User: The target is a PqqD family protein from Neisseriales.
Target sequence: MTNNLTLTSSVQRKDKDVAETEFENNVILLHIEHGKYYNFNETSSDLWRWLQEVTTGENLAEQLHQKYDCSLAQSQSDVLNFLHELLRADLLIHKS
Starting binder: NNFFESADDPEGVLEEKIKKYGEIIAEIEAKGEEPSPEEKRALEAFQVALKLYRIYKRELKKRQ

Computed backbone of the complex, before any changes:
């Protein structure tokens, strides 16, 4: 990955020119410039909401672990994969 | 990974969803019944999303 995104990297959602609404507690995002529609699942919706402030993958994984009955290791893996997907979709600010 | 579904035509996707839920609600009401809160909220959510998409698309075009 050209950005070297890790669990200790500082990250925040990139929501400039992104319209947001909800359907059945799930986040729906509309990336206006790219013309893309996204329908997030329940856990991804939580992660998106928690990315409103600058944070780290480690912190996000702990939050996910606390809220859902999944291991910290699994939460860290899921978060890192999710952050990579947001980066590919131009929905993540990555500071290192 | 199943973090989210995505599509390339937000306006078309939203128009299809609005049509789907609008038809479901119309059929229920034609029977003299009350649509569920879930069905009403679904239609409203997609209508709001389409309205927002069109507003933001117009605003973005002004900046280009």
């Amino acid at each position: 990955m050209t950005n070297n995104l890790t669990l200790t990297s500082s990250v925040q959602r990139k929501d400039k020119d992104v319209a947001e609404t909800e359907f059945e507690n799930n986040v729906i995002l509309l990336h206006i410039e790219h013309g893309k529609y996204y329908n997030f699942n329940e856990t991804s919706s939580d992660l998106w909401r928690w990315l409103q402030e600058v944070t780290t993958g480690e912190n996000l994984a702990e939050q996910l672990h606390q809220k859902y009955d999944c291991s910290l290791a699994q939460s860290q893996s899921d978060v890192l994969n999710f952050l990579h997907e947001l980066l590919r979709a131009d929905l993540l600010i990555h500071k290192s | 990974n199943n973090f989210f579904e995505s599509a390339d035509d937000p306006e078309g996707v939203l128009e299809e969803k609005i049509k789907k839920y609008g038809e479901i609600i119309a059929e229920i009401e034609a029977k003299g019944e009350e649509p569920s809160p879930e069905e009403k909220r679904a239609l409203e959510a997609f209508q709001v999303a389409l309205k927002l998409y069109r507003i933001y698309k117009r605003e973005l075009k002004k900046r280009q």
Every structure and binding outcome here is predicted, and none has been measured.

Would Phe4Gly make the binder better?

Advisor: Probably not; predicted binding looks about the same. Phe4, in the binder's strand, lies against target Tyr38, Phe40, Phe82 and Glu85, whereas glycine only grazes target Asn39 and Asn41. Binder Phe3 picks up Tyr38, Phe40 and Leu86, giving up its contact with Asn81 and its backbone hydrogen bond to Ser44. This neighbouring ring may compensate for the missing one. The starting binder remains the parent, the best design so far.

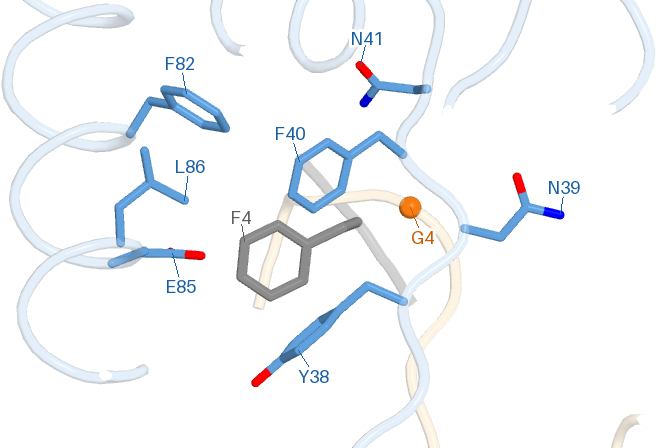
Phe4Gly, with the old side chain gray, the new residue orange and target residues, including Tyr38, Phe40 and Phe82, blue. Here and below, any dashes link polar atoms that lie close in one sampled model; the discussion ignores those that don't recur across predictions.

User: How does Phe4Ser alter the way the binder recognises the target?

Advisor: Predicted recognition worsens, so the parent stays. The design has no reliable bound arrangement. Small, polar serine seems a poor match for the target's aromatic patch, but losing the ring cannot be the whole explanation, since glycine is tolerated. Perhaps serine does not permit the same adjustment by binder Phe3.

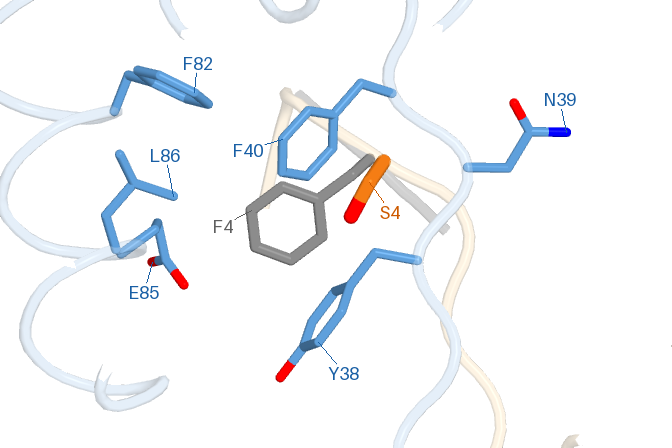
Phe4Ser beside target Tyr38, Phe40, Phe82 and Glu85.

User: Does Ala7Ser leave binding intact?

Advisor: Yes, predicted binding is essentially untouched. Either residue at this strand position rests on target Tyr37 and forms a backbone-to-backbone hydrogen bond with it, which needs no particular side chain. Binder Asp8 also settles against target Lys36, without evident benefit. The parent keeps alanine.

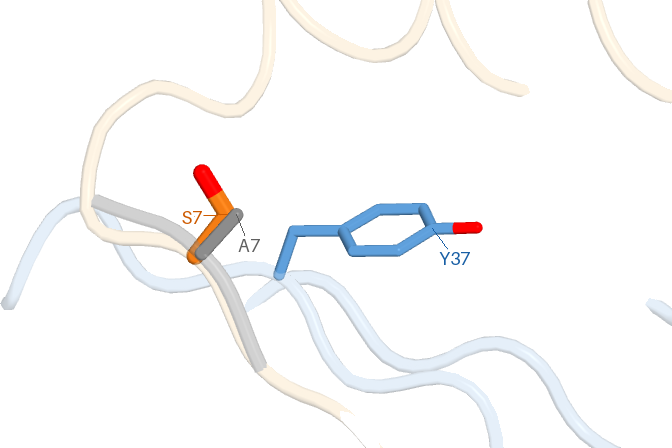
Ala7Ser next to target Tyr37.

User: Determine whether the Phe4Tyr design retains, exceeds or falls short of the parent's binding.

Advisor: It is predicted to exceed it, and becomes the parent. Tyrosine keeps the ring against target Tyr38 and Phe40, loses the contact with Phe82, and forms a hydrogen bond to Glu85. A ring with a hydroxyl at its tip plausibly suits an aromatic patch bordered by a carboxylate.

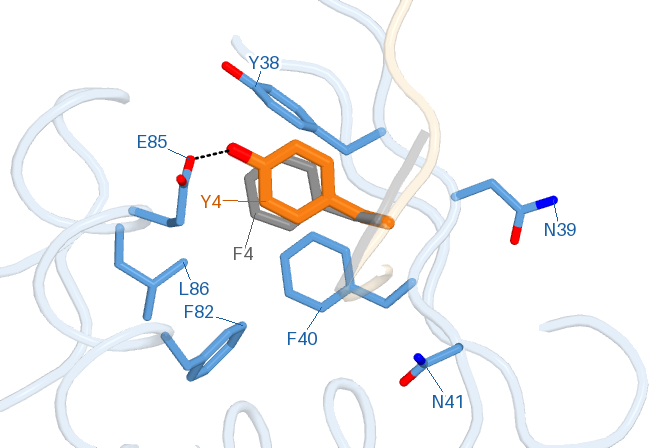
Phe4Tyr among target Tyr38, Phe40, Phe82 and Glu85.

User: Does Ala49Gln improve binding to the target?

Advisor: No, it makes predicted binding far worse and is dropped. Ala49, on the binder's second helix, lightly brushes target Thr21 and Leu30. With glutamine, no dependable complex emerges. The gap between the helix and the target's strands may be too tight for a longer, polar side chain.

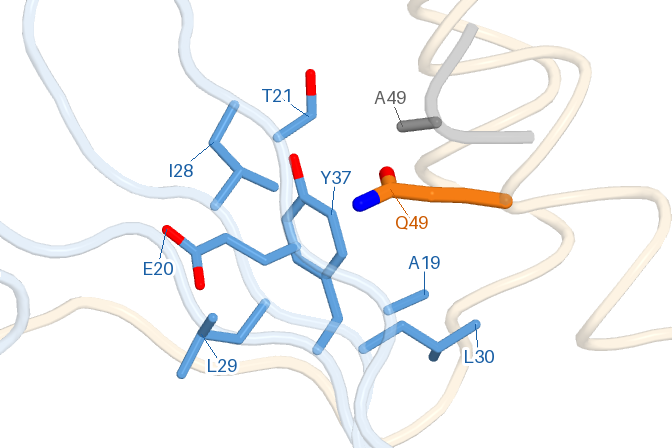
Ala49Gln facing target Thr21, Ile28 and Leu30.

User: Would Arg63Met make the binder better?

Advisor: Probably not; predicted binding looks worse, so arginine stays. Near the end of the second helix, Arg63 forms a salt bridge with target Asp17, while also lying near the positive charge of target Lys16. Neutral methionine makes no lasting contact with the target. The salt bridge seems to be worth more than any relief from repulsion.

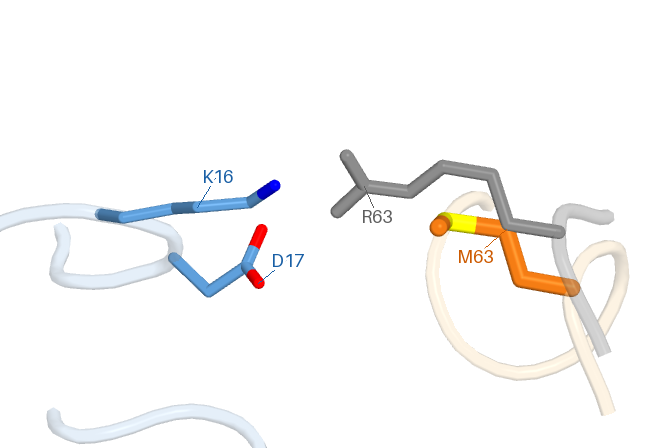
Arg63Met near target Lys16 and Asp17.

User: How do Ala45Gly and Leu60Tyr together alter the way the binder recognises the target?

Advisor: Predicted recognition improves, and both substitutions enter the parent. Both lie on the second helix. Ala45 touches target Phe23, a contact that glycine gives up. Tyr60 keeps leucine's contacts with target Ile32 and Glu33 and also reaches Asp17. Its larger ring may cover these loop residues better, but neither substitution is tested alone, so the credit belongs to the pair.

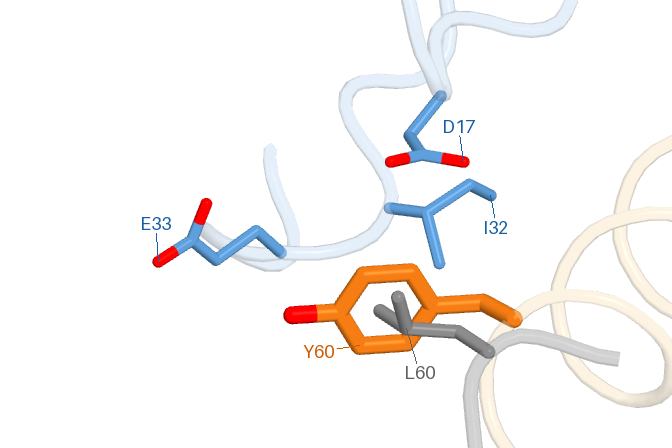
Leu60Tyr against target Asp17, Ile32 and Glu33.

User: Does Pro10Phe leave binding intact?

Advisor: No, it is predicted to impair binding severely, and proline stays. Pro10, at the start of the binder's first helix, nestles against target Gly35, Lys36 and Tyr37. The phenylalanine design cannot be placed on the target with confidence. Its bulky ring may not fit, and proline's rigidity may also help shape the junction between strand and helix.

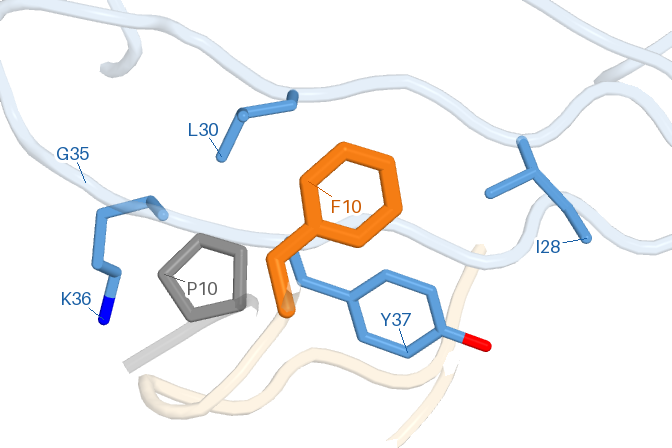
Pro10Phe beside target Gly35, Lys36 and Tyr37.

User: Determine whether a design with Ser6Phe and Pro10Phe retains, exceeds or falls short of the parent's binding.

Advisor: It is predicted to fall far short, and neither substitution is kept. In the parent, Ser6 in the strand touches target Tyr38, and Pro10 meets target Gly35, Lys36 and Tyr37. With both replaced, the binding mode is uncertain. Pro10Phe is very damaging alone, so this shows only that Ser6Phe does not rescue it.

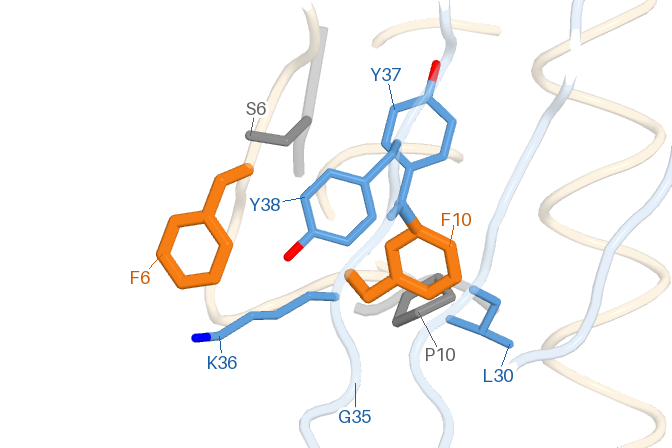
Ser6Phe and Pro10Phe with target Gly35, Lys36, Tyr37 and Tyr38.

User: Does Arg63Phe improve binding to the target?

Advisor: No, predicted binding is far worse, and the parent stands. Like methionine, phenylalanine loses the salt bridge to target Asp17 and finds no stable contact in its place. Both results suggest that this position needs its positive charge. Binder Phe3 also loses touch with target Asp78, though the contacts do not explain why this loss in binding is the larger one.

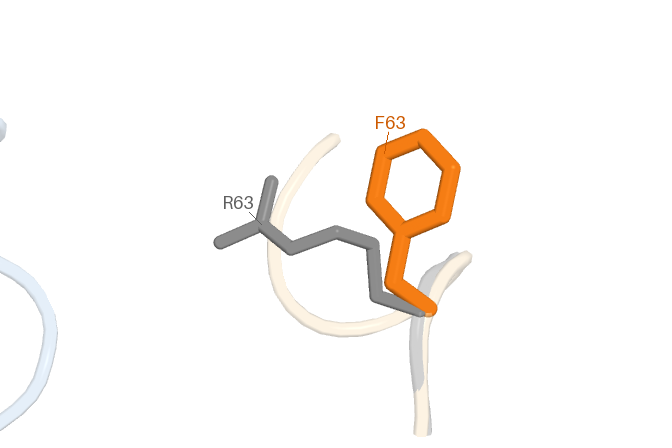
Arg63Phe, with the old binder laid onto the new pose and no target residue close enough to draw.

User: Would Asp9Ala make the binder better?

Advisor: Probably not; predicted binding looks far worse, so aspartate stays. Asp9, in the loop before the first helix, forms a backbone-to-backbone hydrogen bond with target Gly35. Alanine could make that bond too, yet the design has no convincing bound position. The contacts do not account for this. Aspartate often caps the start of a helix, so its role may be to hold the binder's shape.

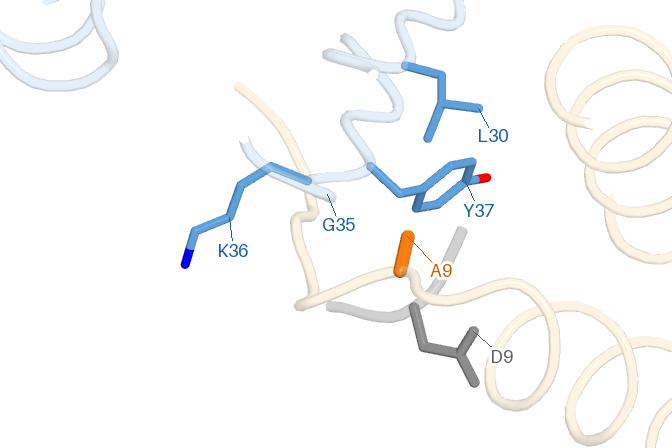
Asp9Ala near target Gly35, Lys36 and Tyr37.

User: How does Asn1His alter the way the binder recognises the target?

Advisor: Predicted recognition is about the same, and the parent keeps asparagine. At the binder's tip, Asn1 only skims target Asp78 and Asn81, while histidine forms a hydrogen bond to Asp78. A bond at an exposed, probably mobile chain end may add little because water competes for both partners.

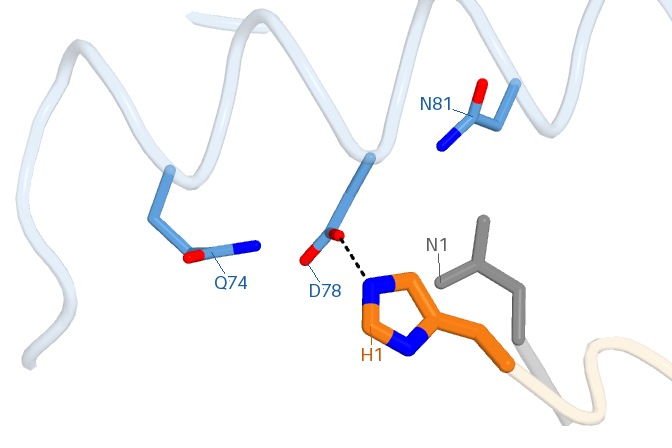
Asn1His near target Gln74, Asp78 and Asn81.

User: Do Asn1Lys and Tyr60Asn together leave binding intact?

Advisor: No, they are predicted to impair it badly, and both are discarded. The parent's light contact through Asn1, and Tyr60's packing against target Asp17, Ile32 and Glu33, give way to an unreliable pose. Shrinking position 60 to a small polar residue is the likelier cause, since it could uncover hydrophobic Ile32, but this design cannot separate the two substitutions.

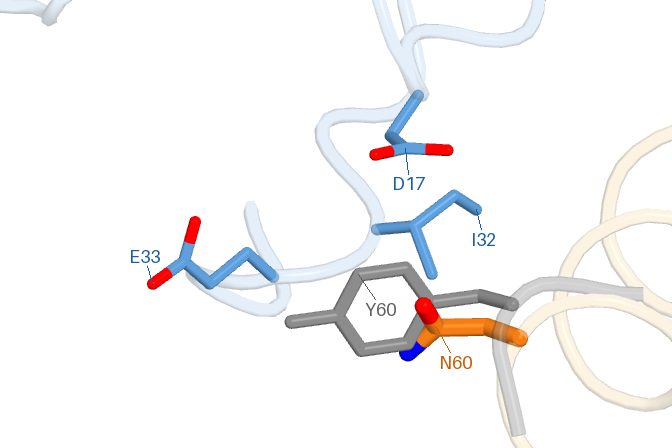
Tyr60Asn, with the variant laid onto the earlier design's pose, beside target Asp17, Ile32 and Glu33.

User: Determine whether the Tyr4Phe design retains, exceeds or falls short of the parent's binding.

Advisor: It is predicted to retain it, so the parent keeps tyrosine. Phenylalanine loses the hydrogen bond to target Glu85 but still lies against Tyr38, Phe40 and Glu85, and regains Phe82. Tyrosine's earlier advantage does not show in this parent, which also carries Gly45 and Tyr60. The hydroxyl therefore looks dispensable, and either ring serves.

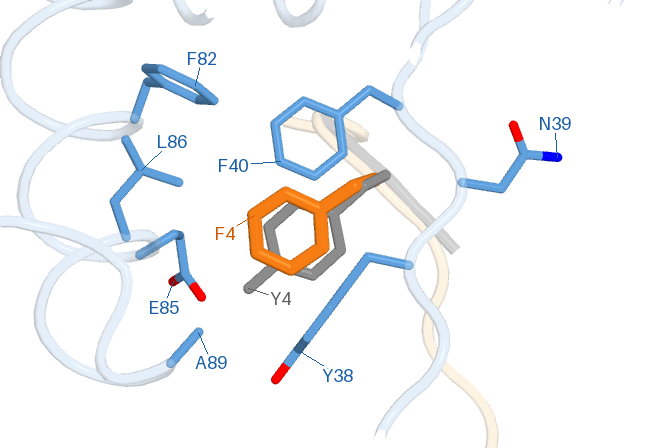
Tyr4Phe among target Tyr38, Phe40, Phe82 and Glu85.

User: Does Tyr56Met improve binding to the target?

Advisor: Yes, in the predictions, and this design becomes the parent. On the second helix, methionine keeps tyrosine's contacts with target Val18, Ala19 and Ile32 and adds Asp17. Binder Leu52 now meets target Ala19, and binder Arg63 is no longer close to target Lys16. A slimmer, flexible hydrophobic side chain may let the helix settle more snugly.

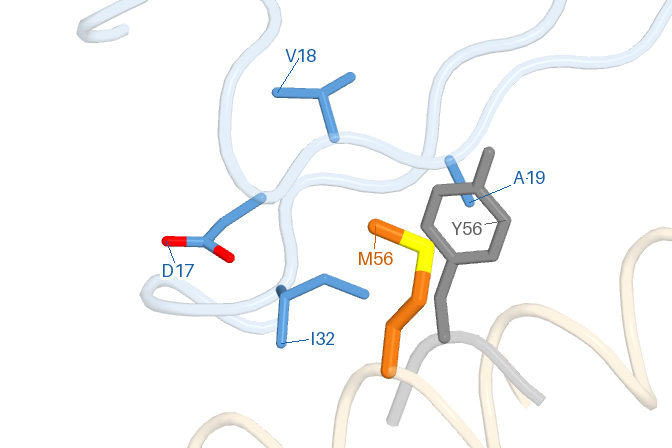
Tyr56Met against target Asp17, Val18, Ala19 and Ile32.

User: Would Arg41Gly make the binder better?

Advisor: Probably not; predicted binding looks unchanged, and arginine stays. Neither residue at this position on the second helix makes a persistent target contact, which probably explains the tolerance. Binder Arg63 is again near target Lys16, with no clear penalty.

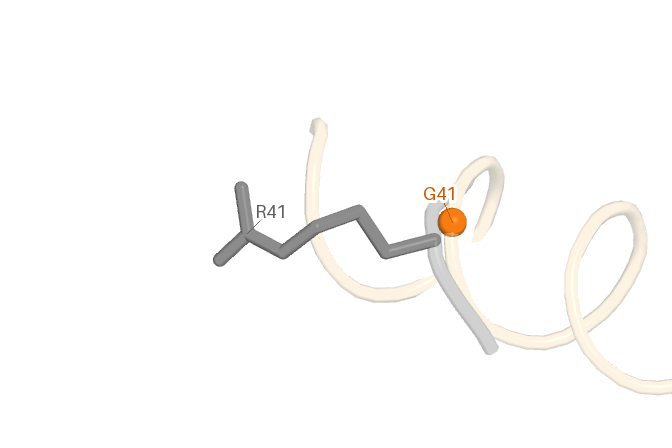
Arg41Gly, with no target residue close enough to draw.

User: Which design is best overall, and what does this target want from a binder?

Advisor: The best carries Phe4Tyr, Ala45Gly, Tyr56Met and Leu60Tyr. It is predicted to bind far better than the starting binder, with a confidently modelled interface.

Final binder: NNFYESADDPEGVLEEKIKKYGEIIAEIEAKGEEPSPEEKRALEGFQVALKLYRIMKREYKKRQ

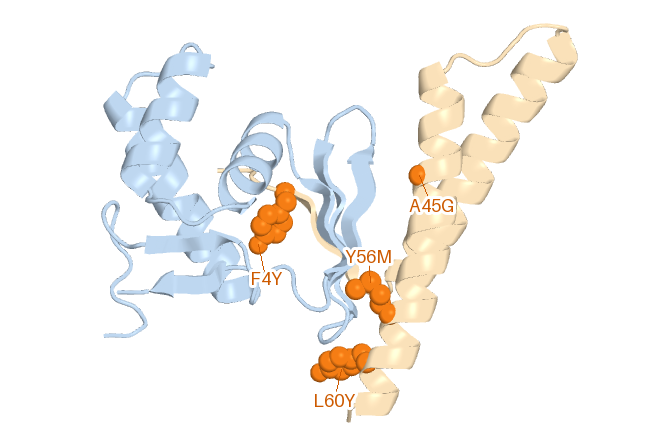
The whole final complex, with the target pale blue, the binder pale orange and the side chains that differ from the start as orange spheres.

The predictions favor a binder strand that pairs with the target's, through backbone hydrogen bonds from binder Phe3, Glu5 and Ala7 to target Asn41, Asn39 and Tyr37. Alongside it, binder Phe3 covers target Phe82, Asp8 forms a salt bridge with target Lys36, and tyrosine or phenylalanine at position 4 lies against target Tyr38 and Phe40. Glycine is tolerated at position 4, but serine is not. The turn into the first helix does best with Asp9 and Pro10.

On the second helix, the predictions favor small alanine at 49, flexible methionine at 56, and a large side chain at 60, where tyrosine helps when paired with Gly45. Binder Tyr53, Met56 and Tyr60 gather around target Ile32, and Arg63 supplies a positive charge for target Asp17.

The changes to avoid are bulk at binder positions 10 and 49, alanine at 9, neutral hydrophobic residues at 63, and probably a small polar residue at 60. His1, Ser7 and Gly41 are each tolerated but bring no predicted gain.